The target was UPF0122 protein MYPE4850 from Malacoplasma, or possibly one domain of it. Its binding site was largely helical, a surface of aromatic and aliphatic side chains interspersed with charged ones.

Target sequence: MKELDLSQISLLIDFYGNLLTDKQLQNLIDYYFNDLSLSEIAANNNVSRTAIHDSIKKSKNELEQFENKLKFIYRFNLRKEIYKQIKDNNLLDQLLETEVEQLWKTK

The starting design, a minibinder of 71 residues: SREIVYTIDYLASMQDAVENLRAEVEEEGDEGDEELKEALKRLEKARDKYKRKVKRKYKEYKKEKKELLSQ

Structure prediction before any mutation:
Amino acid sequence: MKELDLSQISLLIDFYGNLLTDKQLQNLIDYYFNDLSLSEIAANNNVSRTAIHDSIKKSKNELEQFENKLKFIYRFNLRKEIYKQIKDNNLLDQLLETEVEQLWKTK
Amino acid sequence: SREIVYTIDYLASMQDAVENLRAEVEEEGDEGDEELKEALKRLEKARDKYKRKVKRKYKEYKKEKKELLSQ
Repeated sequence: MKELDLSQISLLIDFYGNLLTDKQLQNLIDYYFNDLSLSEIAANNNVSRTAIHDSIKKSKNELEQFENKLKFIYRFNLRKEIYKQIKDNNLLDQLLETEVEQLWKTK
Repeated sequence: SREIVYTIDYLASMQDAVENLRAEVEEEGDEGDEELKEALKRLEKARDKYKRKVKRKYKEYKKEKKELLSQ
């Protein structure tokens, strides 16, 4: 179902879209978020409908492989539940400031 | 209101992945897998792009917090 697929693909794009080419990402956005048909995307890009279908399929497979290897979504979901339990916003801000300071220094 | 926490956590995850992959590439040396080296380049580029986005969001978050406390 497109709605079930949409929820999963939205998470994959949020976490891994920056690993795709701009063209791959735009085709996914057009299809899933801008509700363009494969034919409309194909016309806009001056390619066949089959070429767009194959591009979207390949991009979805690449996104899924990124999650299989990197586990960013899995890790995010686990840590999100822990962060919800931290009630002291000042403590949370202190943790963020230490994390940010380290992240800005890394290469 | 806690979106900045999740955003920074994701950047940290990307940085960890970059460092782990760098270690693998270094361990294999010059004779290592070319696909692994290319994967590292792609991940570093994605991390750099996302890091710039997080810096902007964090600056906005700090500005919004300062304005709220001054009311």

The binder presented two helices. The first ran past target F72, R75, R79, Y83 and L103, while the second reached target L19, D93, E97 and W104. All structures and binding outcomes here were computed, not measured at the bench. Each candidate was made from the best design so far, called the reference, and compared with it.

The first candidate combined Q15K and R22K, and it ranked worse. Binder Q15 had rested against target L103 and T106, hydrogen bonding to T106 and the backbone of K107, which binder R22 also bonded. Lysine keeps arginine's charge but lacks the branched polar tip of either original residue. The candidate had no reliable docked arrangement, and the effects of the changes could not be separated.

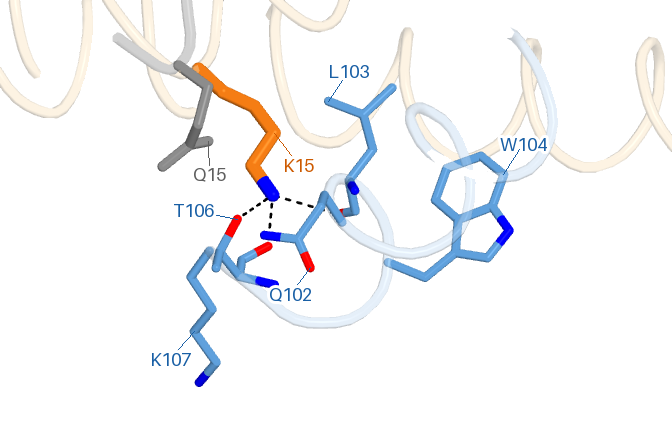
Q15K near target L103, T106 and K107, with the old side chain gray, the new one orange and target residues blue. Each close-up shows one of several predicted models, with close polar atoms joined by dashes; the text follows the consensus of the predictions, so the two can differ.

V5Q, in the first helix, was predicted to strengthen binding and became the reference. Valine had touched target Y83, L92 and L96, and glutamine kept Y83 and L96. Elsewhere, binder R2 lost its hydrogen bonds, while binder D9 and Y10 gained contact with target F76, and binder A12 with target R79. The benefit may have come from a resettling of the helix, since glutamine itself added no partner.

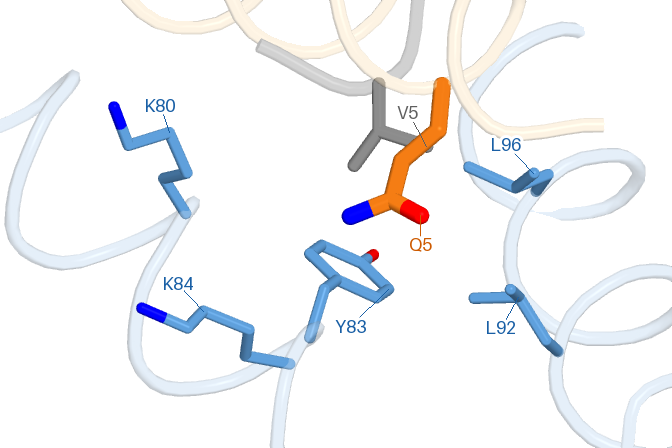
V5Q with target Y83, L92 and L96.

Pairing L11Y with K65L gave a candidate that ranked far worse. Binder L11 had lain against target L103, and binder K65 had formed a salt bridge with target D93. Tyrosine brought a larger, partly polar group to an aliphatic contact, and leucine could not pair with a carboxylate. Either might have been responsible, as the complex was too uncertain to show new contacts.

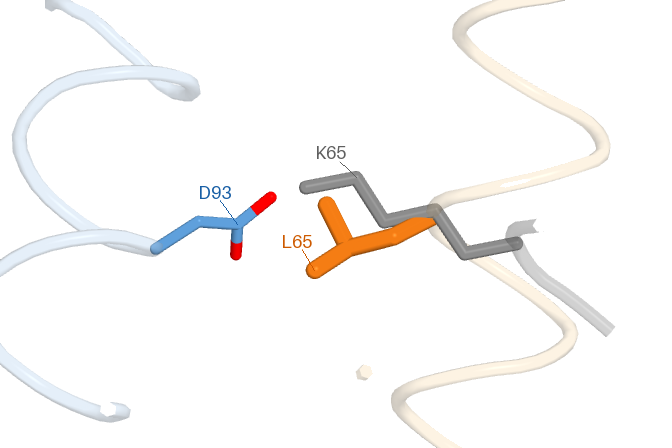
K65L beside target D93, with the variant laid onto the earlier design's pose.

K51V and K55M together were predicted to weaken binding greatly. Both lysines, on the second helix, had leaned on target W104, and K51 also hydrogen bonded to the backbone of target L103 and T106. Lysine can lay its carbon chain against a ring while its amine reaches carbonyl oxygens. Neither replacement had that amine, a plausible cost, although no dependable pose emerged to confirm it.

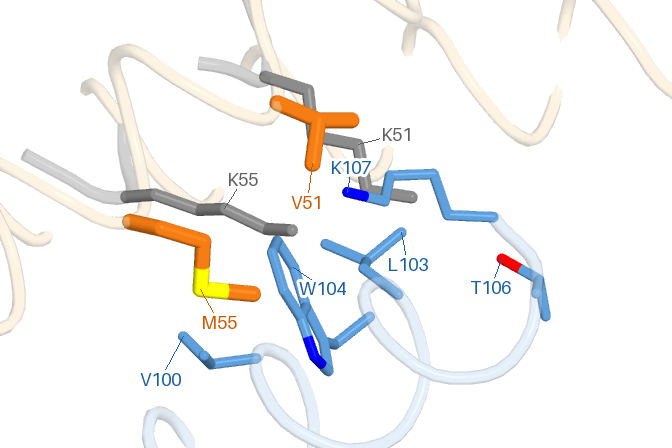
K51V and K55M around target L103, W104 and T106.

L69K left the ranking essentially unchanged and was not kept. Near the binder's C-terminus, neither leucine nor lysine touched the target consistently, so the added charge apparently had little to act on.

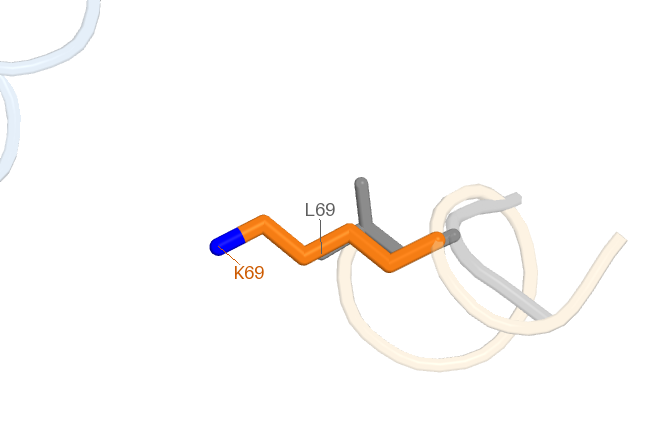
L69K, with no target residue close enough to be drawn.

With A12W and R42V, the design was predicted to bind far worse. Binder A12 had nestled among target R79, E99 and L103, where an indole ring may not have fitted. Binder R42 had touched target L19 and hydrogen bonded to the backbone of L20, a bond that valine's side chain cannot make. The candidate could not be placed with confidence, leaving both explanations open.

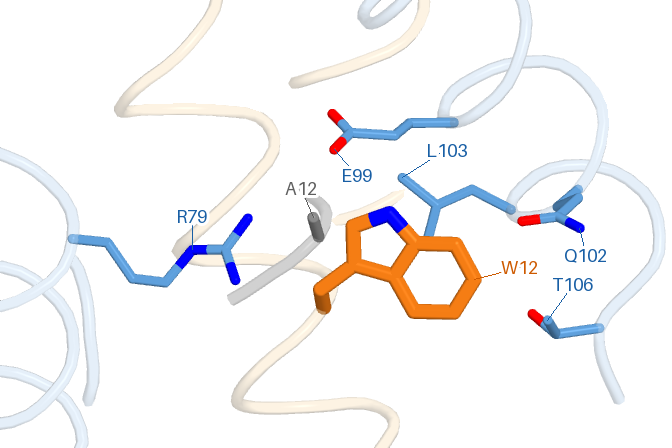
A12W among target R79, E99 and L103.

The candidate carrying N20W and R22Q ranked far worse. Binder N20 had only grazed target L70 and R75, whereas tryptophan lay against L70 and F72. Glutamine at 22 lost the hydrogen bond to the backbone of target K107. Binder R2 recovered backbone bonds and Y6 reached target K80, but binder Y10 and S13 left target F72, and A12 left target R79. The new aromatic contact thus came with losses along the first helix, and neither change could be blamed alone.

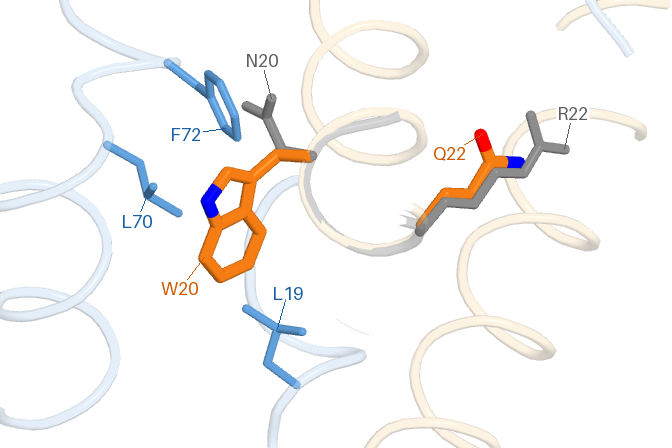
N20W and R22Q with target L19, L70 and F72, the old binder laid onto the new pose.

Q5N was predicted to weaken binding sharply. Asparagine kept the amide but was a methylene shorter than the glutamine that had touched target Y83 and L96, and no trustworthy pose remained. Since the short valine had been tolerated here, length alone was an unlikely cause. Asparagine's smaller nonpolar surface and poor helix propensity may have mattered more.

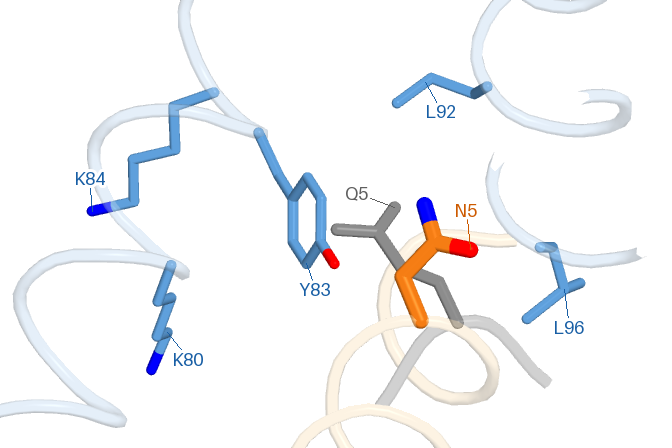
Q5N near target Y83 and L96.

R47Q with K65H ranked far below the reference. Binder R47 had only brushed target K107, while binder K65 had paired with target D93. Histidine is shorter than lysine and mostly neutral, so losing that salt bridge was a reasonable suspect. However, the binder's placement was uncertain, and K65 was never changed alone.

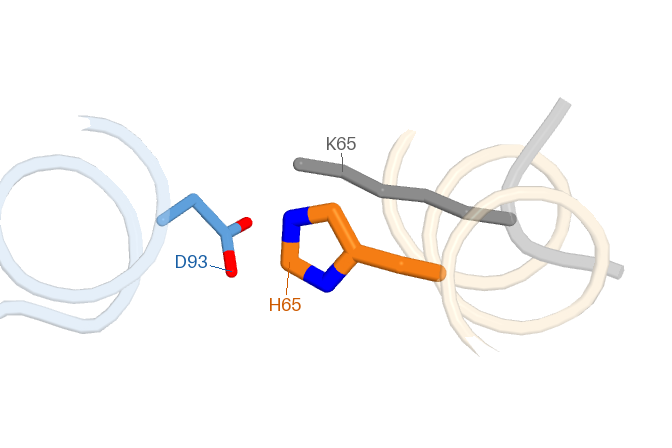
K65H beside target D93.

The single change I8L was predicted to make binding much weaker. Binder I8 had fitted against target L96, E99 and V100, and with leucine the model found no convincing arrangement. The two side chains are isomers of similar hydrophobicity, which suggested that this patch was sensitive to where the chain branched.

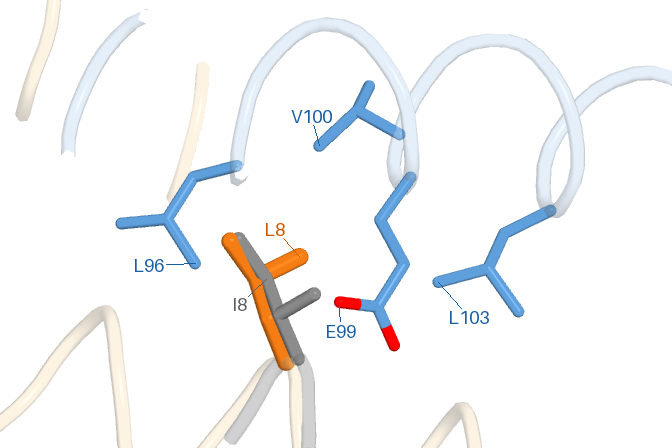
I8L against target L96, E99 and V100.

D16E ranked about level with the reference and was set aside. Both acids formed a salt bridge with target R75, and the longer glutamate also lay against that arginine. The charge pair evidently tolerated either length, and the extra contact brought no clear gain.

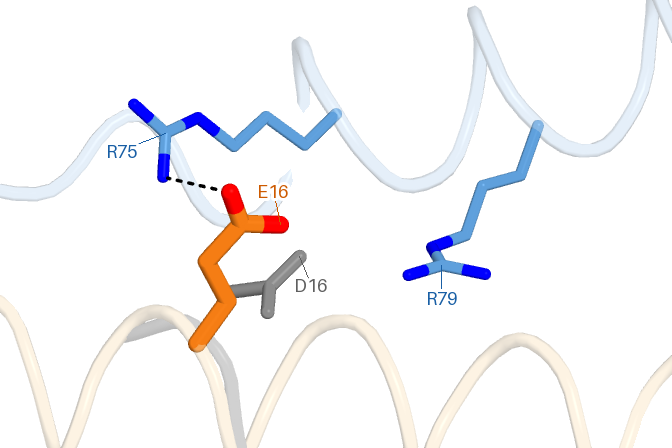
D16E with target R75 and R79.

V54I, on the second helix, was predicted to bind worse. Valine and isoleucine both touched target W104, so the contacts did not explain the decline. The extra carbon may have crowded an already close fit.

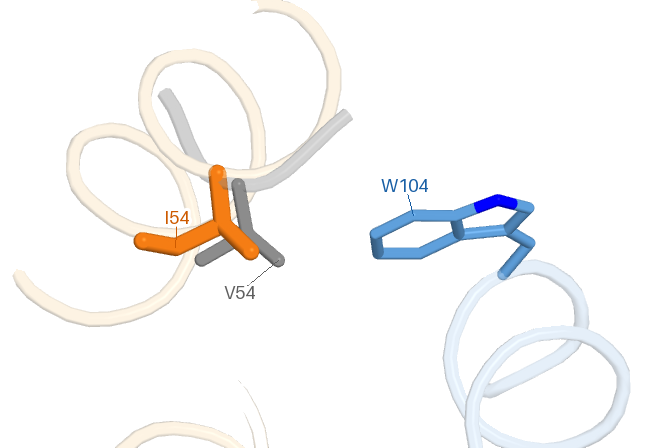
V54I beside target W104.

S13D and A39L together ranked far better, and this candidate became the reference. Binder S13 had touched target F72 and F76 and hydrogen bonded to the F76 backbone. Aspartate kept F72, lay against target R75 and formed salt bridges with both R75 and R79. At binder position 39, leucine met target F66 as alanine had, but offered more nonpolar surface.

The first helix also adjusted. Binder I4 reached target L96, Q5 gained a hydrogen bond to target Y83, and Y6 touched the same ring, while the F76 and R79 contacts gained with V5Q were lost. An acid between two arginines was an attractive explanation for the improvement, but no variant separated it from A39L.

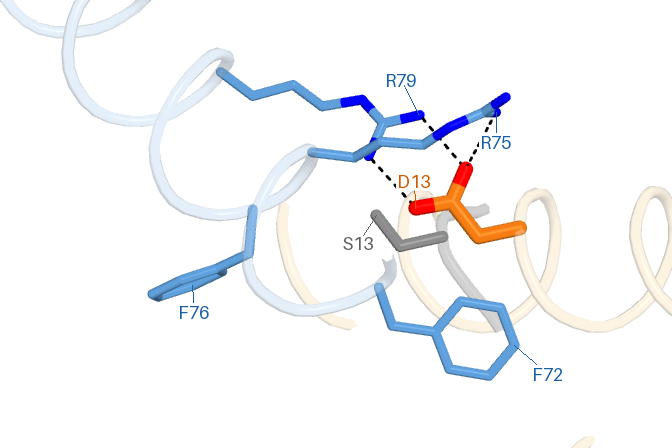
S13D with target F72, R75, F76 and R79.

D9H was predicted to weaken binding. Binder D9 had formed a salt bridge with target R79 and a hydrogen bond with Y83, despite lying near the like charge of target E99. Histidine kept the Y83 bond and added one to E99, but gave up the salt bridge. Binder Q5 also lost its bond to target Y83, and Q15 its contact with target L103. Relieving the repulsion apparently did not repay these losses.

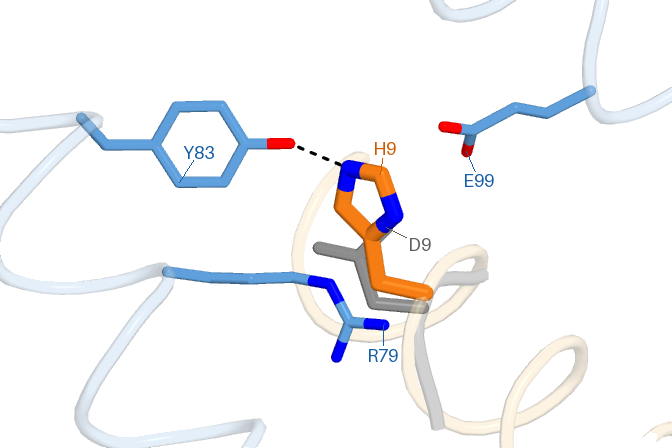
D9H among target R79, Y83 and E99.

D9Q ranked worse than the reference. Glutamine touched target R79 and Y83 and still hydrogen bonded to Y83, but formed no salt bridge. Binder Q5 again lost its bond to that tyrosine, and binder Y6 lost contact with it. Taken with D9H, this suggested that a negative charge facing R79 was worth its proximity to E99.

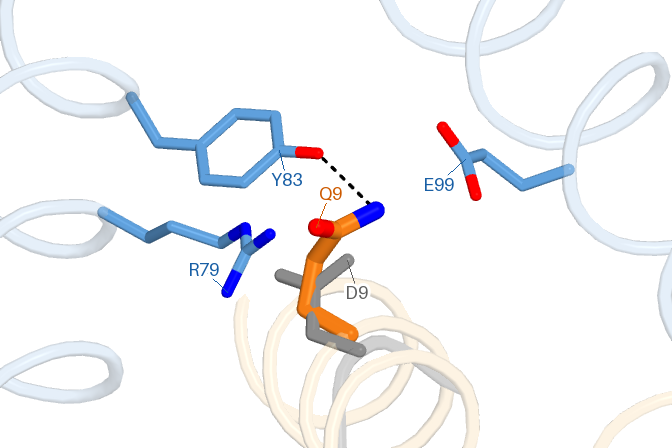
D9Q among target R79, Y83 and E99.

Predicted binding weakened with Y58L. The binder's tyrosine had spanned target L96, V100 and W104, whereas leucine reached only V100 and W104. Binder K51 also lost its hydrogen bond to the backbone of target L103. The broad ring probably covered this hydrophobic stretch in a way that a smaller side chain could not.

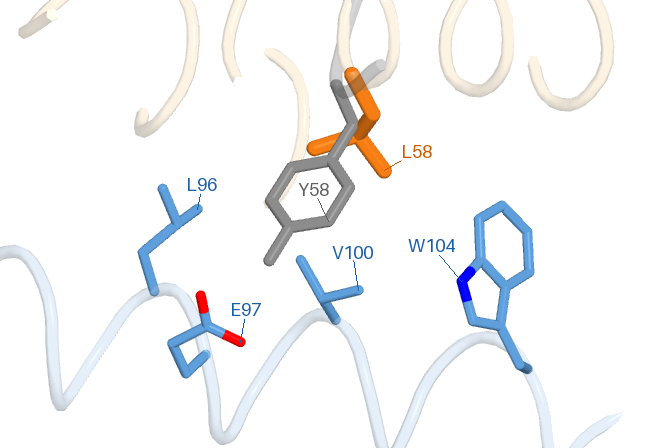
Y58L with target L96, V100 and W104.

The best design overall carried V5Q, S13D and A39L. It ranked far better than the start, and its interface was predicted with confidence.

Final sequence: SREIQYTIDYLADMQDAVENLRAEVEEEGDEGDEELKELLKRLEKARDKYKRKVKRKYKEYKKEKKELLSQ

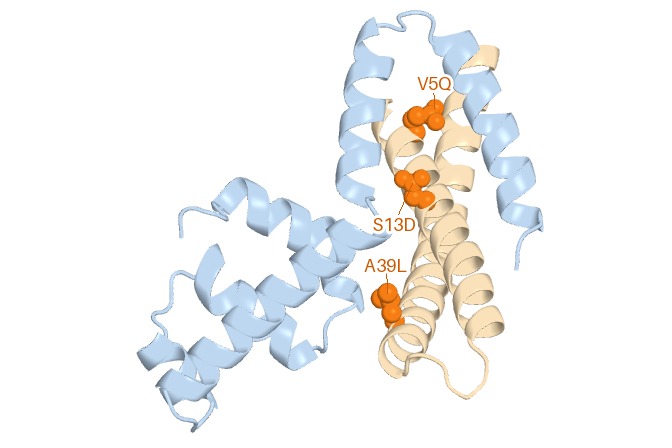
The whole final complex, with the target pale blue, the binder pale orange and side chains that differ from the start as orange spheres.

For this target, the predictions favored acids on the first helix facing R75 and R79. Binder position 9 did best as aspartate, and aspartate at 13 belonged to the most successful pair of changes, alongside leucine at 39 against target F66. Position 16 accepted either acid. They also favored closely fitted side chains over target L96, V100 and W104: isoleucine at binder position 8, valine at 54 and tyrosine at 58. Beside target Y83, position 5 did best as glutamine.

On weaker evidence from paired changes, the predictions favored keeping binder L11 and a small residue at 12 against target L103, the hydrogen bond donors Q15, R22, R42 and K51 near the target's backbone, K55 against target W104, and K65 opposite target D93. They disfavored neutralizing position 9, placing asparagine at 5 and, more tentatively, adding large rings at 11, 12 or 20. Even conservative hydrophobic swaps at 8 and 54 carried a predicted cost.